# A nanobody against the helical face of a DUF4286 protein

A glutamate sits among the leucines and asparagines of a helix, placing a negative charge beside a hydrophobic patch. This is the binding site on the target, a DUF4286 domain-containing protein from Arcticibacterium luteifluviistationis. All structures and binding effects described here are computed estimates that still need testing at the bench.

Target sequence: MILHLILSSFTFSIEYSHALLFENSLNTEIVPFLNSLEEVKSLKLYKLITDIETGGQNLSLQIFLENMDKHKSIEANHKAKILSILDAKFAGKYVYFQSLLEEI

Starting nanobody (VHH) sequence: QVQLVESGGGLVQAGDSLRLSCAASGRTSGRYGMAWFRQAPGKEREFVAAIRWSGGSTYYADSVRGRFTISKDNAKNTVNLRMNSLKSEDTAIYYCAAYVLTSSSDKDYPDLEIYWGQGTQVTVSS

Co-folded model of the target and the binder:
């Protein structure tokens, strides 16, 4: 049986003045929360280092999932909490978009 | 308690370079990062650059990217800001800030606390 891993990738753009604070919140609040979830296979957090002008610092949170059912469970049960944690400190200071990728 | 002392400010001409230093003393535990902010007369304090203590990741405001370089010296507990190609718009009081993880609050995670220096004046004449 071949299992195709799913990658749920959040790309954040945070105002530069809040970039260190945002990184800390991801590392100390969001990552530990996600690592506690049975749905999550593994996580990676990256900072964009390519020289592009975006108006803010880009950070990529990559959530590796076994399948689509795990993704749907996170969307239904946990995404709102992730955003609530971030919005408590950073509302109006960041934007994000989410990409869903399948291993090929 | 973290104490921050900036140095290296002064009067320079447009196009010149200048190097600011920030020495941190006092509490050493929980060190997360350091930053430079600046404030021109009549304006709000604005972000300039930051460096994460572990790993050395750097962050820059768009207005200074490519002209300013933040670096750290772990042995001296200092952070430096090399400012090249200075413009009159760079005239401001430059403040050093330190981000320190503290054990506090009702959460399972440490909070970040920000400590500020007194500032050093940079004046760029045209």
């Amino acid at each position: 049986m071949i299992l195709h891993l799913i990658l749920s990738s959040f790309t954040f753009s945070i105002e530069y003045s809040h970039a260190l604070l945002f990184e800390n919140s991801l590392n100390t609040e969001i990552v530990p929360f996600l690592n506690s979830l049975e749905e999550v296979k593994s996580l990676k957090l990256y900072k964009l280092i390519t020289d592009i002008e975006t108006g803010g610092q880009n950070l990529s949170l990559q959530i590796f999932l076994e399948n689509m059912d795990k993704h749907k469970s996170i969307e239904a049960n946990h995404k709102a909490k992730i955003l609530s944690i971030l919005d408590a400190k950073f509302a109006g200071k960041y934007v994000y978009f989410q990409s869903l990728l399948e291993e090929i | 308690q973290v104490q921050l002392v900036e140095s290296g400010g002064g009067l320079v001409q447009a196009g010149d370079s200048l190097r600011l230093s920030c020495a941190a003393s006092g509490r050493t535990s929980g060190r997360y990062g350091m930053a430079w902010f600046r404030q021109a007369p009549g304006k709000e304090r604005e972000f300039v650059a930051a460096i994460r203590w572990s790993g050395g990741s750097t962050y820059y405001a768009d207005s200074v990217r490519g002209r300013f370089t933040i670096s750290k010296d772990n042995a001296k507990n200092t952070v430096n800001l090399r400012m090249n190609s200075l413009k009159s718009e760079d005239t401001a009081i430059y403040y050093c800030a330190a981000y320190v993880l503290t054990s506090s609050s009702d959460k399972d995670y440490p909070d970040l606390e920000i400590y500020w220096g007194q500032g050093t004046q940079v004046t760029v004449s045209s």

Numbering runs sequentially along each chain and follows no antibody scheme. The glutamate is target E23, which initially pairs with binder R52 and hydrogen-bonds to binder Y32 and Y59. Target L20 and L21 supply the hydrophobic patch, while the nanobody framework covers the target loop at Y16 and S17. Each candidate is built on, and compared with, the template, meaning the best design so far.

## The central helix and its flanks

The Y32I/R52Y/G55S/L112I variant shows better predicted binding and becomes the template. In CDR2, Y52 gives up arginine's salt bridge to target E23, but lies against L20, E23 and N24 and hydrogen-bonds to N24. The new S55 hydroxyl bonds to E23. In CDR1, I32 keeps tyrosine's packing on target L20 and N24 without its hydrogen bonds, and in CDR3, I112 holds L21 but lets go of N24. Broader packing plus a neutral donor plausibly outweighs the lost ion pair, though the swaps share the credit.

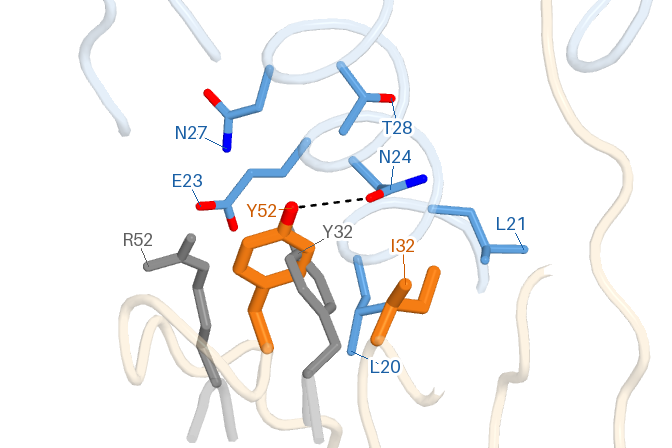
Y32I and R52Y beside target L20, E23 and N24, with old side chains gray, new ones orange and target residues blue. Each close-up shows one of several predicted models, with close polar atoms joined by dashes; the text goes by what most predictions agree on, which may be fewer bonds.

If I32K/Y109K were made, predicted binding would be severely compromised. In the template, I32 rests on target L20 and N24, and Y109 of CDR3 on E29, I85 and A88. The candidate has no reliable pose. Lysine might seem a match for E29, but both swaps put charge where uncharged side chains pack, which may be costly.

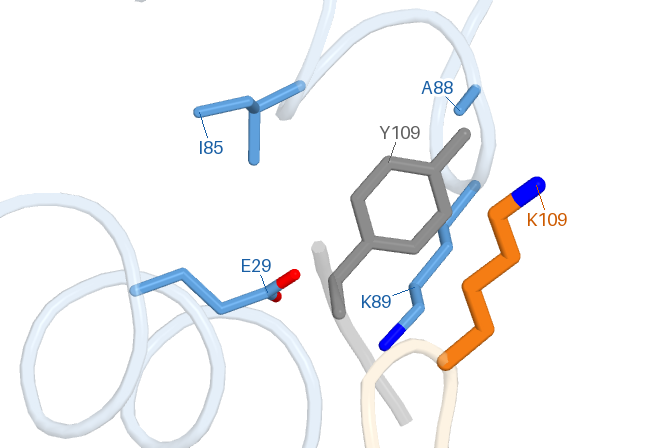
Y109K near target E29, I85, A88 and K89, with the variant overlaid on the template's pose.

G33A/Y52H/Y109I/P110V, within the binding loops, is computed to strongly disfavor binding. Binder G33 only grazes target L20, leaving perhaps little room for a methyl group, and P110 meets target E29 and bonds through its backbone to K89. The tyrosines at 52 and 109 also shrink. With no dependable pose, these possible costs cannot be separated.

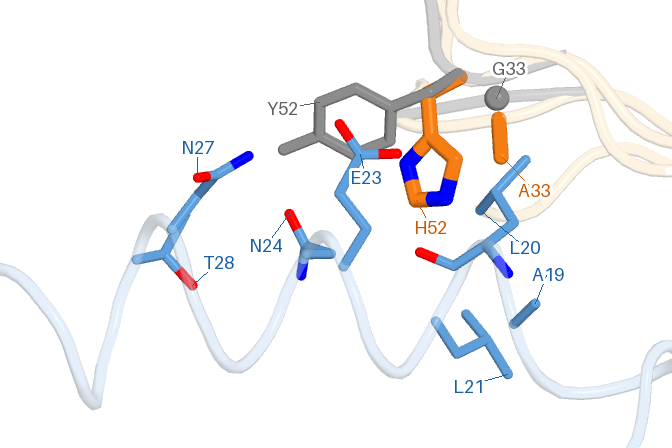
Y52H and G33A near target L20, E23 and N24, with the variant overlaid on the template's pose.

I32Y/Y52H/P110V is a large predicted loss for binding. Restoring the original tyrosine at 32 does not rescue a design lacking Y52 and P110, and the placement is uncertain. Histidine offers less surface to the target helix than tyrosine, and valine lacks proline's backbone restraint, so either could contribute.

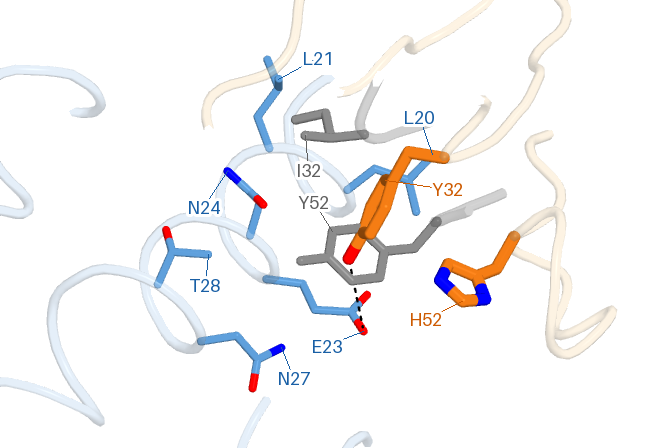
Y52H and I32Y beside target L20, L21, E23 and N24.

The S57P/Y109H variant is expected to leave the nanobody far less able to bind. S57 in CDR2 donates a hydrogen bond to target E23, which proline cannot do. Histidine at 109 probably covers target I85 and A88 less well. No convincing complex emerges to test either explanation.

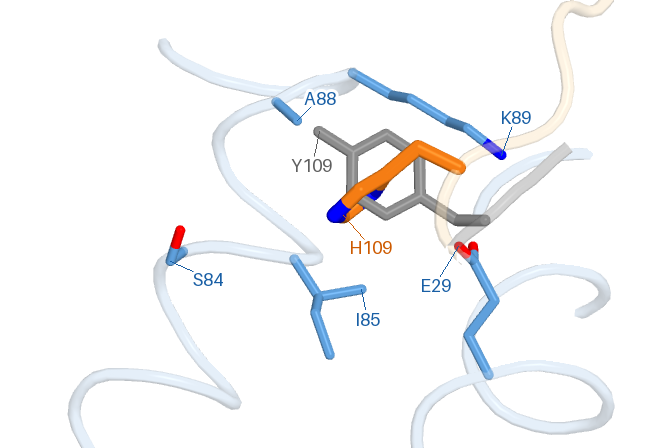
Y109H near target E29, I85, A88 and K89.

The I32S/Y52S/Y59V variant shows poorer predicted binding. Y59 in CDR2 spans target A19, L20, E23, K47 and Q57 and hydrogen-bonds to E23. Valine has neither that reach nor a hydroxyl, and the serines strip further bulk from around target L20. The pose is unresolved, so lost packing remains an inference.

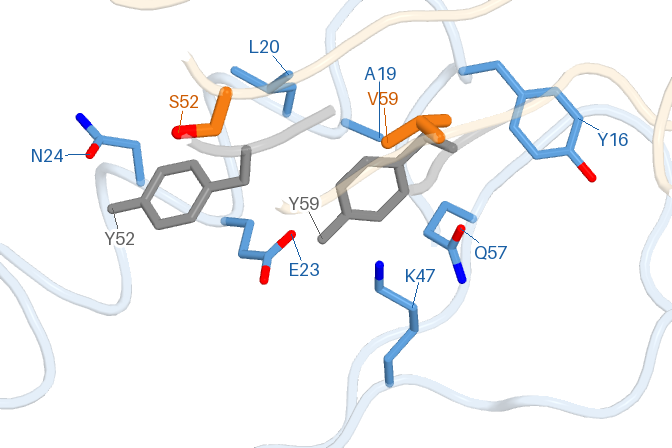
Y59V and Y52S near target A19, L20, E23, N24, K47 and Q57.

## CDR1 and the neighbouring CDR2 tyrosines

If G30S were made, binding would probably be improved, according to the prediction, and this swap joins the template. Neither glycine nor serine at this CDR1 position touches the target consistently, so contacts do not explain the gain. Serine may narrow the range of shapes the loop adopts.

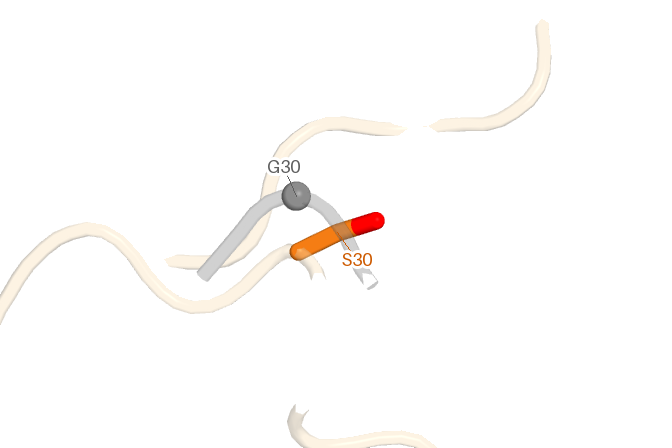
G30S, with no target residue close enough to be drawn.

I32Y/Y52H/S104T is predicted to weigh heavily against binding. Y32 packs on target L20 and N24 and adds a bond to the N24 backbone, and binder Y109 picks up contact with target E29. H52, however, only brushes L20 and E23, and binder S55 and S57 both lose their bonds to E23. Position 104 in CDR3 stays clear of the target. The weakened CDR2 contacts are the likeliest cause, although no swap is isolated.

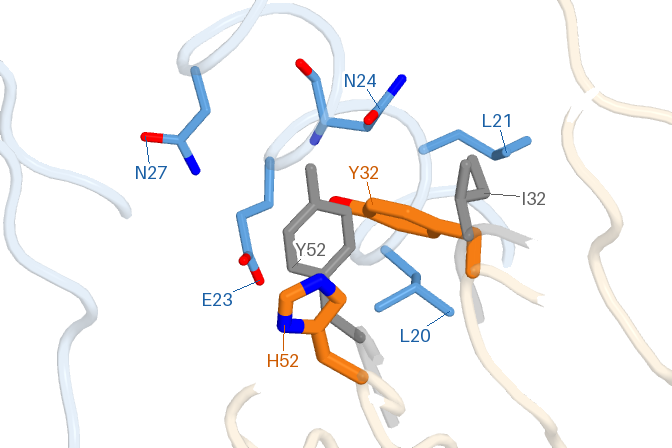
I32Y and Y52H against target L20, E23, N24 and N27.

I32E/Y52F/Y59D is a major loss for computed binding, with no trustworthy pose. Phenylalanine lacks the hydroxyl with which Y52 can bond to target N24. The carboxylates replace side chains that cover target L20, and D59 would put a like charge where a donor to E23 stands. This candidate therefore says little about phenylalanine alone.

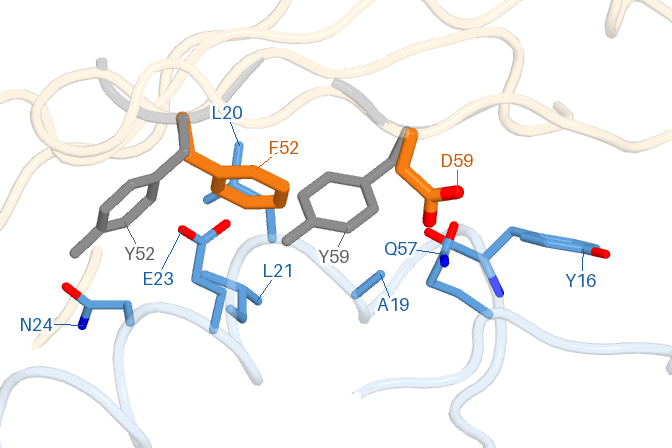
Y59D and Y52F near target A19, L20, E23 and Q57, with the variant overlaid on the template's pose.

## CDR3 and position 52

The P110I variant is modelled as much less able to bind. In the current template P110 has no persistent target contact, whereas I110 makes a backbone hydrogen bond to target K89. The contacts thus fail to explain the drop. Proline may matter for holding CDR3 in shape, which would also fit the results with valine here.

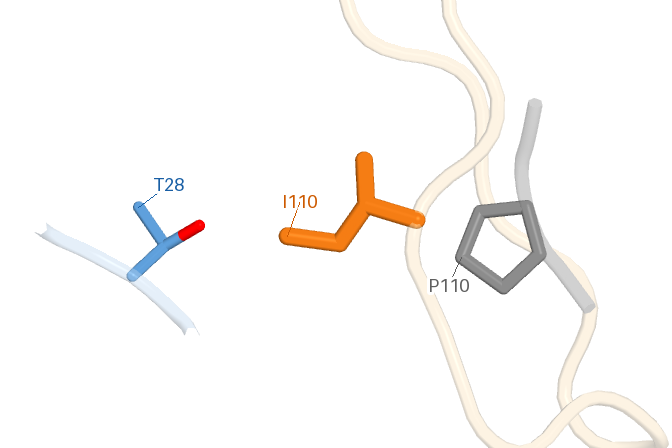
P110I, with target T28 nearby.

The Y52K variant shows far poorer predicted binding. Lysine forms a salt bridge with target E23 but abandons tyrosine's packing along the helix and its bond to N24. Binder A50 also loses target L20, and S55 and S57 lose E23, while Y109 gains contact with E29. This single swap suggests that an ion pair cannot replace the ring and the network around it.

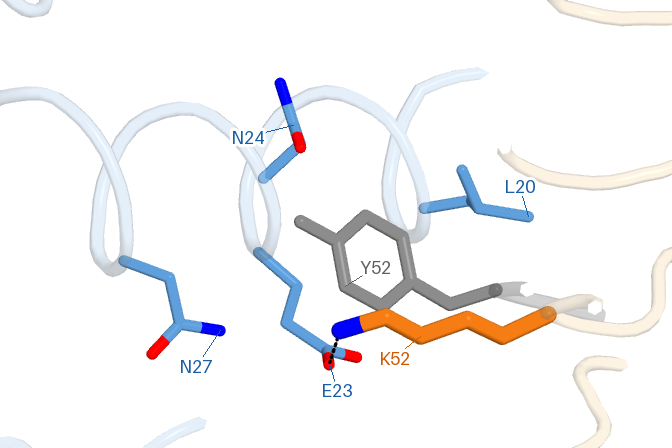
Y52K beside target L20, E23, N24 and N27.

If I32T/S57P were made, modelled binding would probably be badly compromised. Threonine keeps isoleucine's branching but is smaller and more polar against target L20. Proline again removes a donor to target E23 and may distort CDR2. As with the earlier S57P candidate, the pose is indeterminate and a second swap clouds the cause.

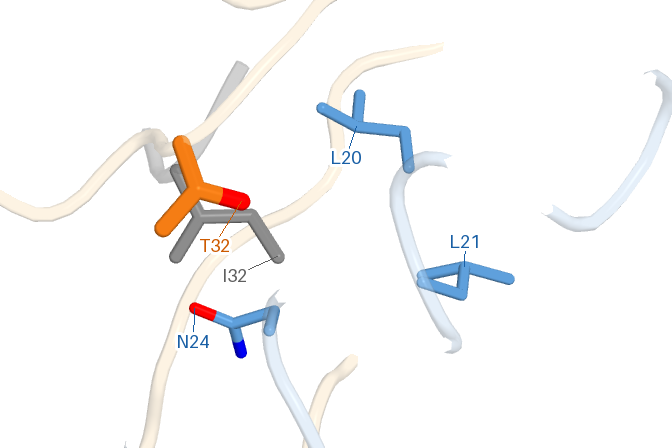
I32T near target L20, L21 and N24.

L101E/T102S, within CDR3, is predicted to favor binding, and both swaps enter the template. Neither original residue has a lasting target contact. E101 only skims target N24 and S102 stays away, while binder Y109 settles against target E29. The benefit may be indirect, through loop positioning or the replacement of a leucine that does no packing on the target.

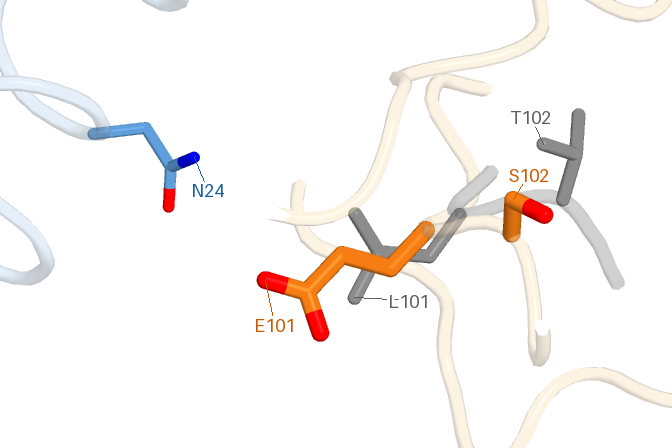
L101E and T102S, with target N24.

Y52E/Y99F/I112Q is a steep predicted loss for binding. Y52 now hydrogen-bonds to both N24 and N27 of the target, and glutamate would trade that for likely repulsion from E23. In CDR3, Y99 covers target L20 and L21, and I112 covers L21. Phenylalanine retains a ring, whereas glutamine brings a polar amide to that hydrophobic patch. No credible pose is available to apportion the loss.

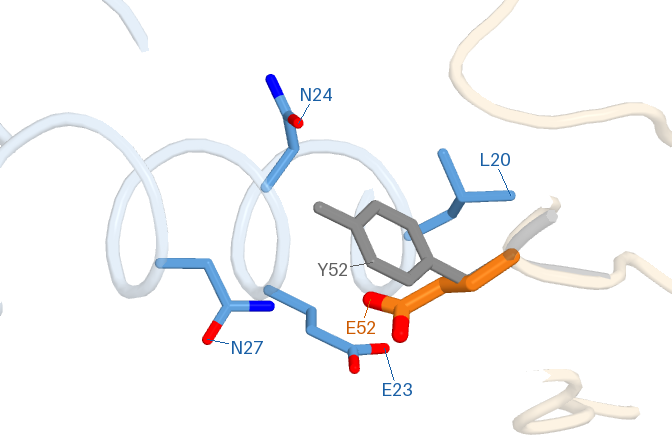
Y52E near target L20, E23, N24 and N27, with the variant overlaid on the template's pose.

Y52R/I112L, which restores two starting residues, is expected to leave the nanobody much less able to bind. L112 packs on target L21 just as isoleucine does. R52 touches target L20 and regains the E23 salt bridge, but the bonds to N24 and N27 disappear. As with lysine, binder A50 loses L20, and S55 and S57 lose E23, which points to position 52 as the main cause.

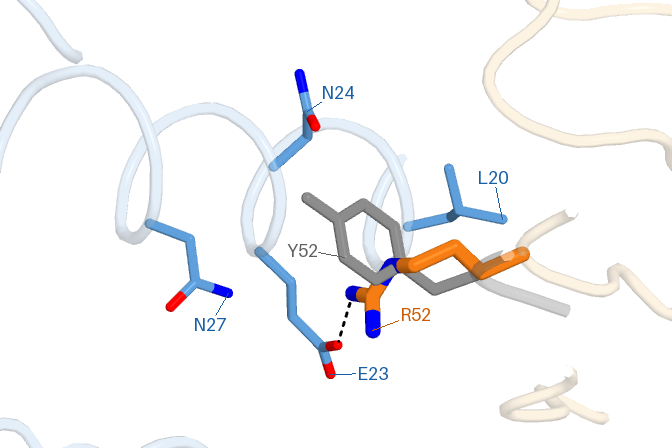
Y52R against target L20, E23, N24 and N27.

## The loop residues around L20 and N24

The R31I/I51M/D111N variant shows better computed binding and takes over as the template. Positions 31 in CDR1 and 111 in CDR3 lose their charges but make no stable target contact before or after. M51 in CDR2, like isoleucine, scarcely reaches target L20, and binder I32 actually loses its packing there. The contacts leave this gain unexplained.

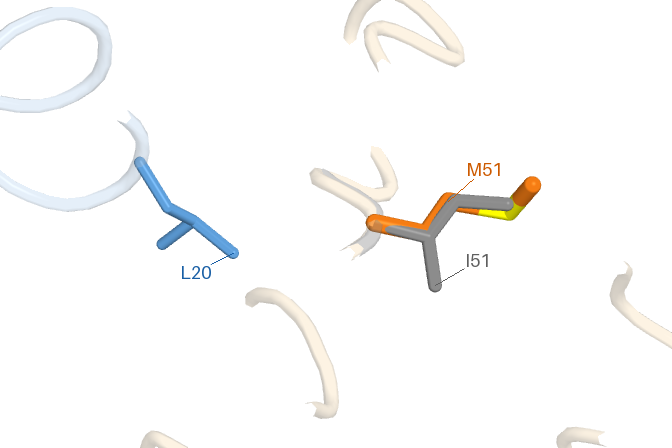
I51M near target L20.

If I32V/S57G/Y109E were made, predicted binding would be sharply reduced. Valine shortens the side chain resting on target N24, glycine removes a hydroxyl that bonds to target E23, and glutamate puts a negative charge against target E29. Each is a plausible cost, but the complex is too uncertain to distinguish them.

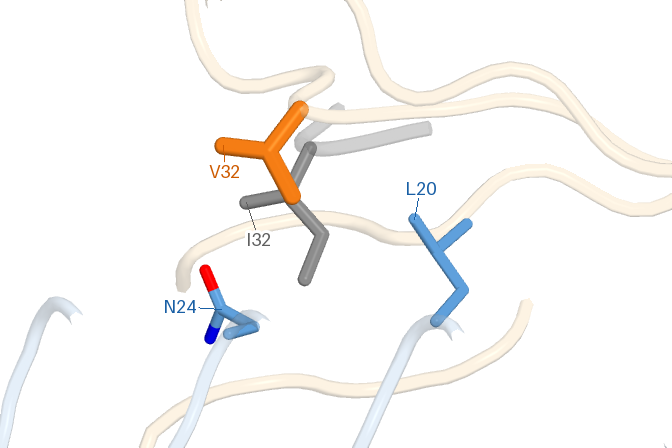
I32V beside target L20 and N24.

## The whole interface

The best design is the template completed by R31I/I51M/D111N. Relative to the start it carries G30S/R31I/Y32I/I51M/R52Y/G55S/L101E/T102S/D111N/L112I. Its predicted binding is far better, and its interface is modelled with confidence.

Final sequence: QVQLVESGGGLVQAGDSLRLSCAASGRTSSIIGMAWFRQAPGKEREFVAAMYWSSGSTYYADSVRGRFTISKDNAKNTVNLRMNSLKSEDTAIYYCAAYVESSSSDKDYPNIEIYWGQGTQVTVSS

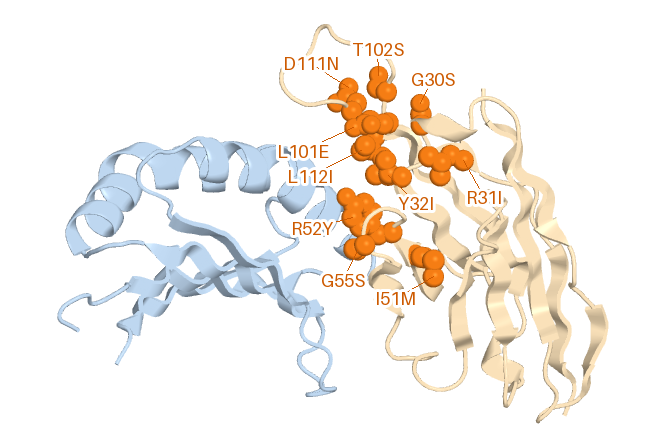
The final complex, with the target pale blue, the binder pale orange and side chains that differ from the start as orange spheres.

The predictions favor surrounding target E23 with neutral hydroxyl donors, here binder S55, S57 and Y59. They favor tyrosine at binder 52, whose ring lies along the helix while it hydrogen-bonds to target N24 and N27. Target L20 and L21 take hydrophobic cover from binder A50, Y52, Y59, Y99 and I112, and binder I32 rests on N24.

At the margins, binder F47, D62 and R65 gather around target Y16, the T58 backbone bonds to target K47, and Y109 packs on target E29. These framework and T58 contacts are untested. The predictions also favor serine at binder 30 and proline at 110, apparently for indirect reasons.

The clearest things to avoid are a positive charge at binder 52, however inviting E23 looks, and replacing P110 with isoleucine. On weaker evidence from combined swaps, the predictions also disfavor removing the S57 hydroxyl and putting smaller or charged side chains at binder 32, 59 and 109.